# Reshaping a nanobody against ketosteroid isomerase

The nanobody covers a surface of an Anaerolineales ketosteroid isomerase where a proline-containing loop meets helices bearing both charged and greasy side chains. All structures and outcomes here are computed, not measured.

Target sequence: MSREQIEQTVSDYFAAIRSMDGQAFVAVFAADAVSHDPVGAPPVSGYDDLRKFFKGMESTFSQLIMTETAVYINKNEAAVHWQAEGTGQNGKTTVFSGINLFTCNDEGKISSLRAYWDPRAMLAQLKG

Starting nanobody: EVQLVESGGGLVQAGGSLRLSCVASGITSPEPFMAWYRQPPGNERDWVATIRFGVPYYADSVKGRFTVSRDNAKNTLYLQMNSLEPEDTATYYCWDFVDDIWGQGTLVTVSS

In silico complex, binder last:
Amino acid sequence: MSREQIEQTVSDYFAAIRSMDGQAFVAVFAADAVSHDPVGAPPVSGYDDLRKFFKGMESTFSQLIMTETAVYINKNEAAVHWQAEGTGQNGKTTVFSGINLFTCNDEGKISSLRAYWDPRAMLAQLKG
Amino acid sequence: EVQLVESGGGLVQAGGSLRLSCVASGITSPEPFMAWYRQPPGNERDWVATIRFGVPYYADSVKGRFTVSRDNAKNTLYLQMNSLEPEDTATYYCWDFVDDIWGQGTLVTVSS
Repeated sequence: MSREQIEQTVSDYFAAIRSMDGQAFVAVFAADAVSHDPVGAPPVSGYDDLRKFFKGMESTFSQLIMTETAVYINKNEAAVHWQAEGTGQNGKTTVFSGINLFTCNDEGKISSLRAYWDPRAMLAQLKG
Repeated sequence: EVQLVESGGGLVQAGGSLRLSCVASGITSPEPFMAWYRQPPGNERDWVATIRFGVPYYADSVKGRFTVSRDNAKNTLYLQMNSLEPEDTATYYCWDFVDDIWGQGTLVTVSS
């Protein structure tokens, strides 16, 4: 597996969110993927639950522009700092950021995701 | 401050049903990310079910038998437990992920 394949998978993950494309979102994951998003929450695993996870994003945001601002790749892993600009369904905006740790399998699909971000800070902006 | 109070636990025969409630107080708006966990006797807490931004999730061991739901007007999280098995015996806890707050627990005992 090449660095370019991992870079493409990371790019595809964020692009799927920016375009609010749930099918593209699920497609970047392996069938046995486990997503801790954010870390500390019950993990999400399997395609059906990943589709549900994306549905939760759609119910929260009318637009979510997530941008990878730094990407570091070693072997089959990527550490990515990102920034998000979200518009809630109520029209209010939120800006938040975090770090994702991606592990890819030999097919270039995400097999593990660990996301570090603060839902309290994000939610406070959407409420106020 | 946010407080969570579970109720609805009790003794039930295998195959029976119970509905657990978790009432949240001290909140300014409905909490979007709440879960049920359970602690079997002598074991660690296990995840059971989550409502996350309106979408329900379930552990494999309870899929098809348990339903998590929420009444935002009452600030109450529910767990409907059907087709109960002795392995479901546990103290059931309500959890608010955002504030990292746990309730006191409610005991469910399923007899054979």

Numbering runs sequentially along each chain, not by an antibody scheme. Every change is in the binder, and each round is compared with the working design, the best so far.

## Round 1: P32N/T50R/D99P

Q: Is predicted binding gained or reduced with P32N/T50R/D99P?

A: Greatly reduced, with no reliable pose. Binder P32 normally rests on target L123, T50 grazes target P42, and D99 pairs with target R120. Proline cannot form that salt bridge, but the changes cannot be judged separately.

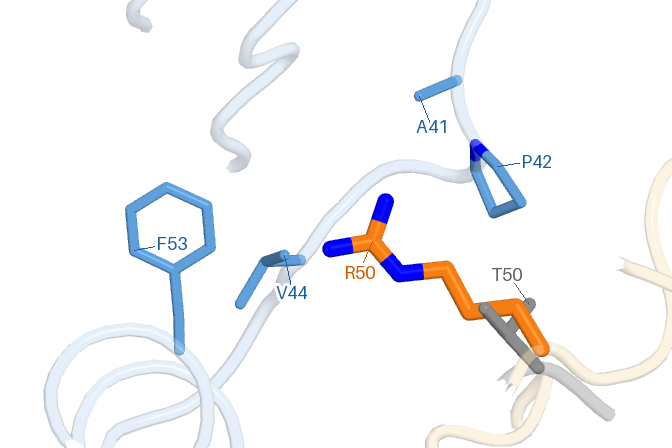
T50R near target A41, P42 and V44, with the old side chain gray, the new orange and target residues blue. The close-ups each come from a single predicted structure, whose polar contacts are dashed; some don't hold up in repeat predictions, and the text doesn't count them.

## Round 2: R52P/Y57F/F97I

Q: With R52P/Y57F/F97I, is modelled binding tightened or loosened?

A: Much loosened, by the look of it, and the placement becomes uncertain. Binder R52 and Y57 in CDR2 hydrogen-bond to target backbone, and their replacements lack polar tips. F97I also shrinks a CDR3 side chain lying on the target loop.

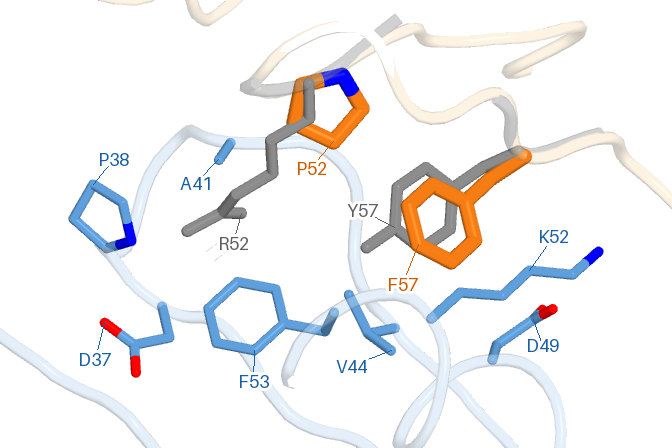
Y57F and R52P near target D37, D49, K52 and F53.

## Round 3: R52E

Q: What happens to predicted binding if we go with R52E?

A: It gets far weaker. Arginine hydrogen-bonds to the backbone of target D37 and lies against target F53, while glutamate only brushes them. A shorter side chain that cannot donate that bond, and brings negative charge near an aspartate, probably fits poorly.

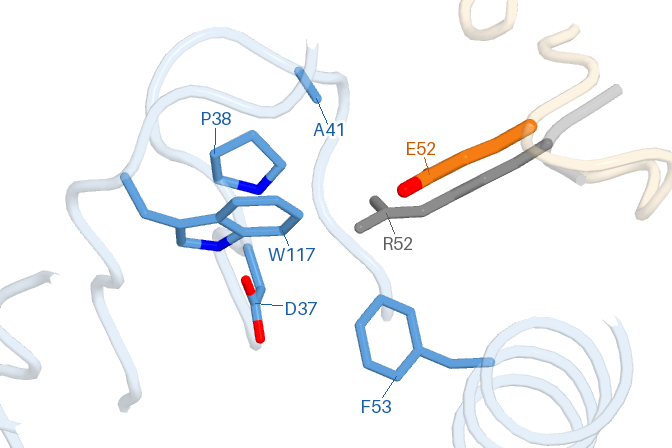
R52E near target D37, P38 and F53.

## Round 4: F33V/R52Y/P56Q

Q: Suppose F33V/R52Y/P56Q were present. Would the model make this a poorer binder?

A: Yes, a far poorer one. Binder Y52 and Q56 preserve the backbone bonds to target D37 and K52, but V33 gives up most of phenylalanine's packing on target A41 and P42. Keeping those bonds is apparently not enough.

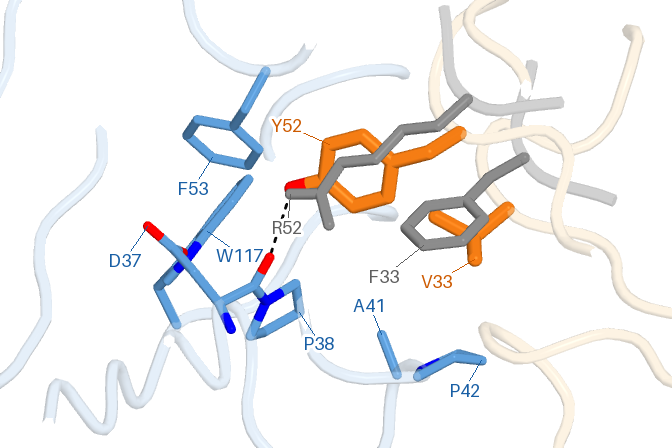
R52Y and F33V near target D37, A41, P42 and F53.

## Round 5: Y57N

Q: Characterise the expected binding outcome of Y57N.

A: Severely impaired binding. Tyrosine lies across target V44, D49 and K52 and bonds to the backbone of target K52 and F53. Asparagine hardly reaches this patch, so polarity without the long ring seems insufficient.

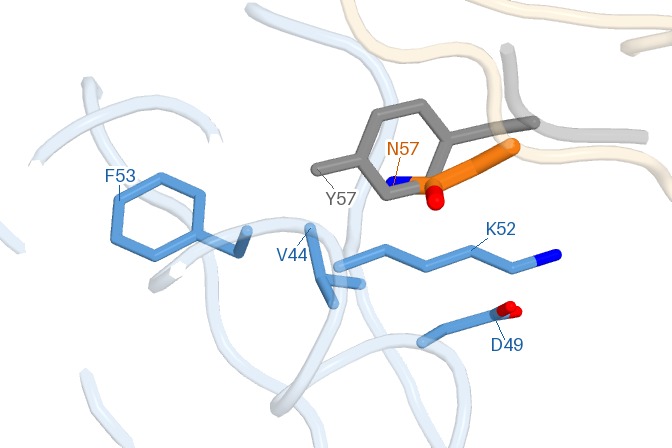
Y57N near target V44, D49, K52 and F53.

## Round 6: S29W

Q: Is computed binding gained or reduced with S29W?

A: Neither; it is about unchanged, and the change is not kept. This CDR1 position trades a hydrogen bond to target K127 for packing against target R120 and K127, which may roughly compensate.

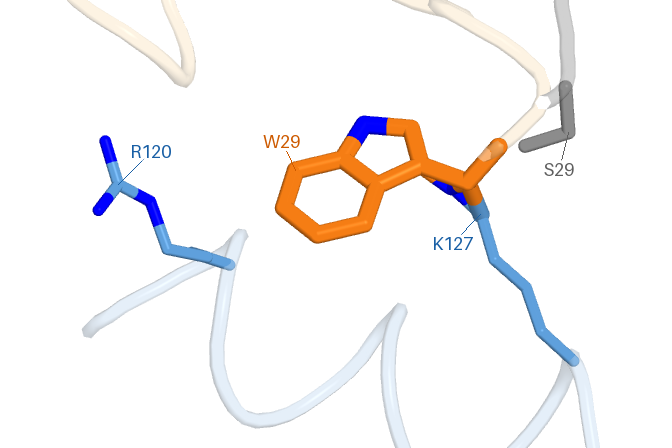
S29W near target R120 and K127.

## Round 7: F53I

Q: With F53I, is predicted binding tightened or loosened?

A: Sharply loosened, it seems. Binder F53 packs on target L123, and its backbone bonds to target S59. Isoleucine only skims target S59 and T60, and CDR1 loses contacts too, suggesting that the ring helps seat both binder loops.

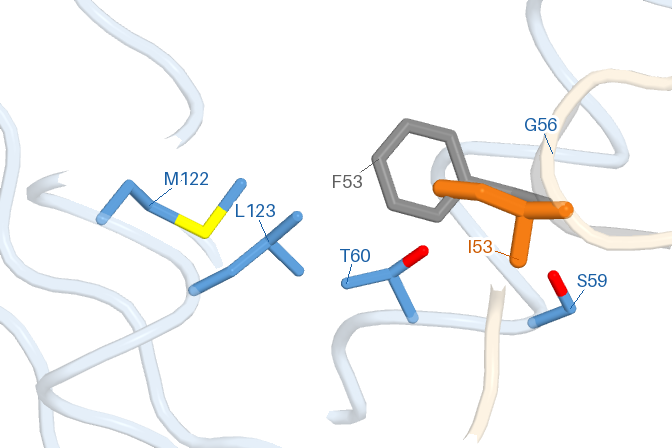
F53I near target S59, T60 and L123.

## Round 8: R52I/P56F/D99Y

Q: What happens to modelled binding if we go with R52I/P56F/D99Y?

A: It gets much weaker, and no dependable pose emerges. The changes remove the charged groups that engage target D37 and R120, along with the proline whose backbone meets target K52. Their individual costs are unknown.

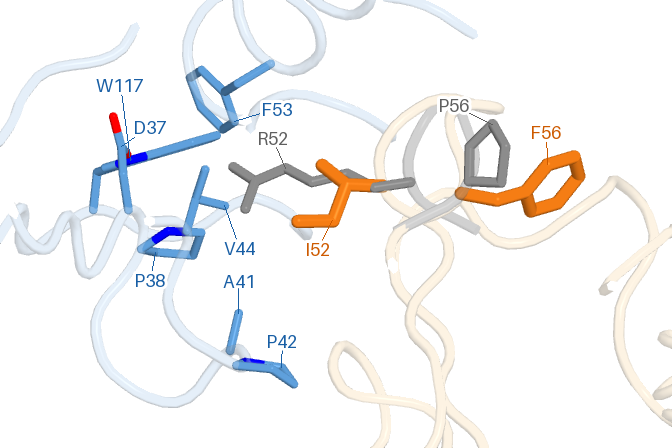
R52I and P56F near target D37, P42 and F53.

## Round 9: P30L/T50D/F97R

Q: Suppose P30L/T50D/F97R were present. Would we expect a poorer binder?

A: Yes, far poorer, with no convincing placement. Binder P30 and T50 have only marginal contacts, but F97 covers target P38, G40, A41 and P119. That nonpolar patch may be unwelcoming to a charge.

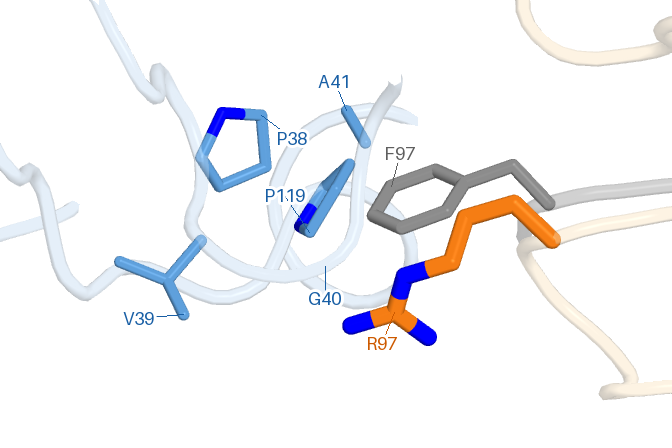
F97R, laid onto the working design's pose, near target P38, G40, A41 and P119.

## Round 10: S29D/R52G/V98Y

Q: Characterise the predicted binding outcome of S29D/R52G/V98Y.

A: Impaired binding. Binder Y98 keeps valine's backbone bond to target R120 and adds packing on target P119. However, D29 and G52 lose their hold on the target, which plausibly outweighs the extra packing.

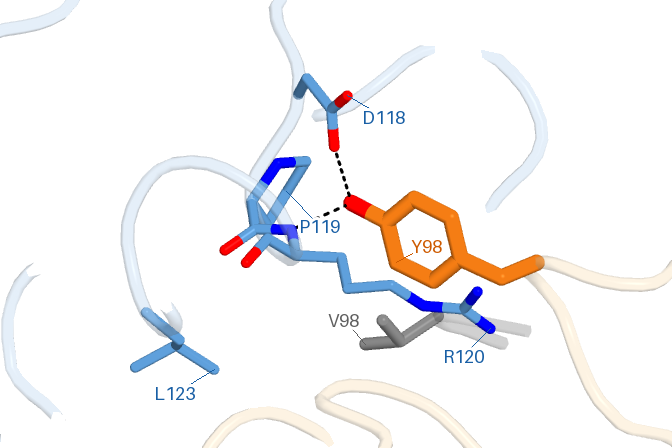
V98Y near target P119, R120 and L123.

## Round 11: V55Q

Q: Is modelled binding gained or reduced with V55Q?

A: Gained, and V55Q enters the working design. Like valine, this CDR2 glutamine packs against target K52 and K55, so the contacts do not explain the gain. A polar side chain may simply suit lysine neighbours better.

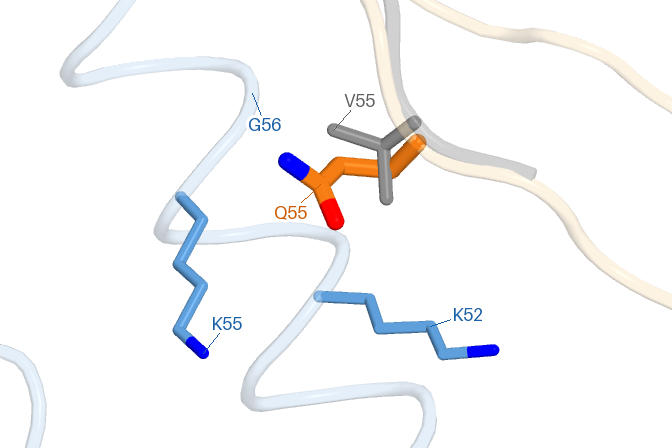
V55Q near target K52, K55 and G56.

## Round 12: F53I/F97V/D99W

Q: With F53I/F97V/D99W, is computed binding tightened or loosened?

A: Greatly loosened, by the look of it. Binder I53 loses the backbone bond to target S59, V97 leaves target P38, G40 and P119 for A41 and P42, and W99 merely packs on target R120 instead of forming a salt bridge. All could contribute.

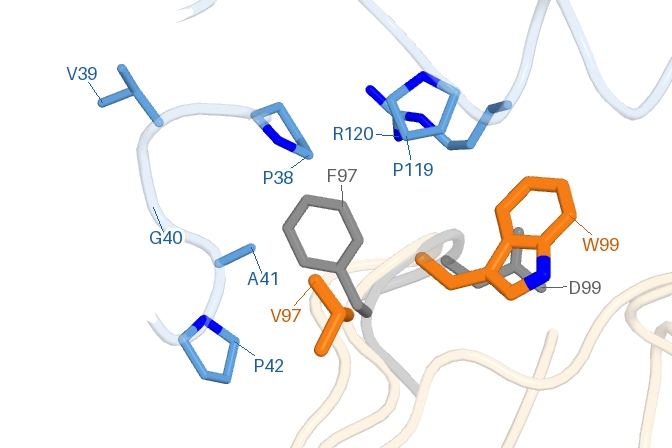
F97V and D99W near target P38, A41, P42 and R120.

## Round 13: S29Y/P32E/F97Y

Q: What happens to predicted binding if we go with S29Y/P32E/F97Y?

A: It gets weaker. Binder Y29 packs on target K127 and E32 forms a salt bridge with it. But Y97 shifts onto target A41 and P42, which binder F33 vacates, so the added hydroxyl may disturb the fit along the loop.

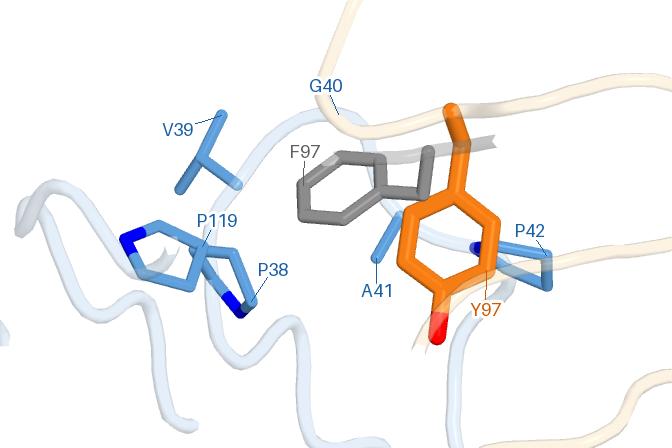
F97Y near target P38, G40, A41 and P42.

## Round 14: S29Y/P32E/V98L

Q: Suppose S29Y/P32E/V98L were present. Would the model make this a poorer binder?

A: No, a better one, and all three changes join the working design. Binder Y29 and E32 both pack on target L123 and K127, while E32 and neighbouring E31 gain salt bridges to that lysine. L98 rests on target P119 and R120, without valine's backbone bond. Round 13 shares the CDR1 changes, so the difference lies in keeping F97, adding L98, or both.

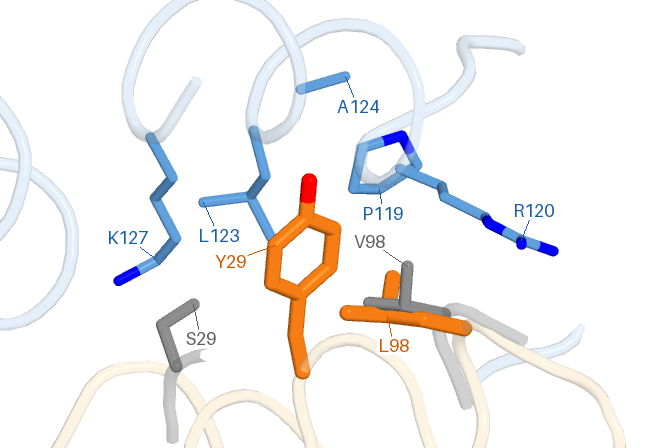
V98L and S29Y near target P119, R120, L123 and K127.

## Round 15: W95Y/L98I/D99E

Q: Characterise the expected binding outcome of W95Y/L98I/D99E.

A: Badly impaired binding. Binder position 95 stays marginal, I98 still meets target P119 and R120, and E99 keeps the salt bridge, so these contacts explain little. Binder E32 loses packing on target L123 and K127, hinting at a wider shift.

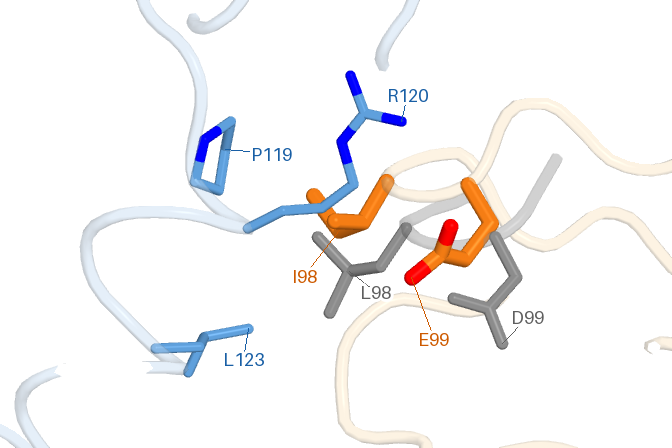
L98I and D99E near target P119, R120 and L123.

## Round 16: F97T

Q: Is predicted binding gained or reduced with F97T?

A: Reduced. Phenylalanine spans target P38, G40 and A41, whereas threonine reaches only A41. A broad, nonpolar ring appears to cover this loop better.

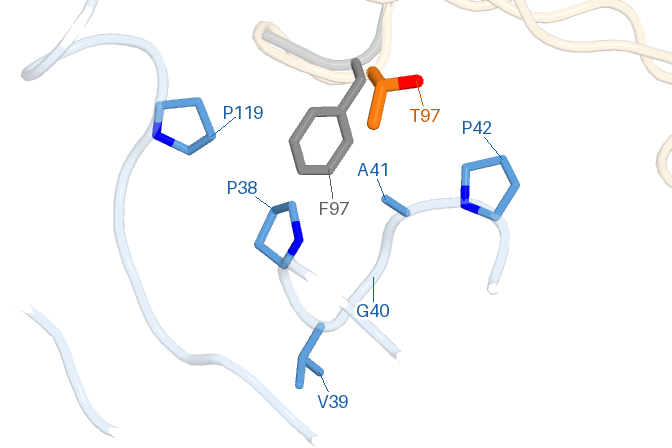
F97T near target P38, G40 and A41.

## Round 17: T28H/R52Q/D99L

Q: With T28H/R52Q/D99L, is modelled binding tightened or loosened?

A: Much loosened, apparently. Target R120 loses both its hydrogen bond with binder T28 and its salt bridge with D99. Binder Q52 only grazes target D37 and F53, so polar anchors disappear at separate sites.

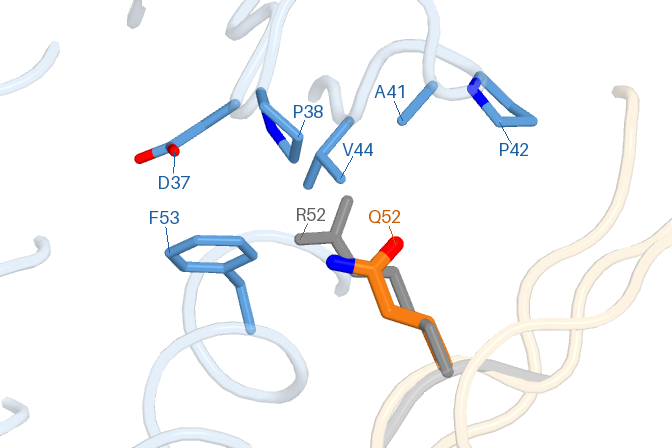
R52Q near target D37, P38 and F53.

## Round 18: Y29M

Q: What happens to computed binding if we go with Y29M?

A: It gets weaker. Tyrosine lies against target L123 and K127, but methionine finds no lasting contact, and binder E32 stops packing on that lysine. The rigid ring may help organise this edge.

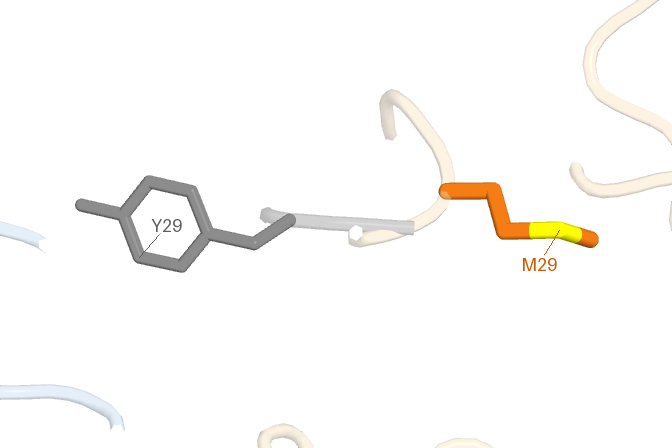
Y29M, with the old binder laid onto the new pose and no target residue close enough to draw.

## The final design

The best design carries S29Y/P32E/V55Q/V98L. It is predicted to bind far better than the start, with a confidently modelled interface.

Final sequence: EVQLVESGGGLVQAGGSLRLSCVASGITYPEEFMAWYRQPPGNERDWVATIRFGQPYYADSVKGRFTVSRDNAKNTLYLQMNSLEPEDTATYYCWDFLDDIWGQGTLVTVSS

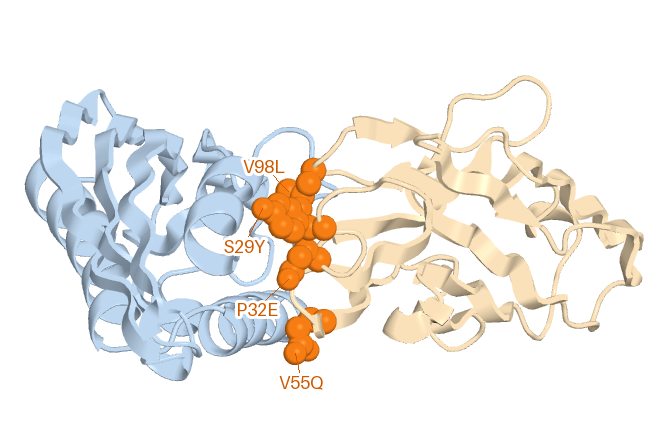
The final complex, with the target pale blue, the binder pale orange and the changed side chains as orange spheres.

## What this target wants

The predictions favor a CDR2 with arginine at 52 reaching the backbone of target D37, phenylalanine at 53 against target L123, and tyrosine at 57 across target V44, D49 and K52. Glutamine at 55 is preferred to valine beside the target lysines. Binder F97, alongside F33, supplies nonpolar cover for the target loop from P38 to P42.

Around target R120 and K127, the predictions favor acidic partners supported by packing: binder D99 and L98 at the arginine, and E31, E32 and Y29 at the lysine. The evidence for positions 32, 33, 98 and 99 comes only from combined changes, and E31 is never varied.

They argue against reversing the charge at binder position 52, shrinking the rings at 53, 57 or 97, or swapping Y29 for methionine. Even conservative replacements deserve caution, since W95Y/L98I/D99E fares badly while keeping its main contacts.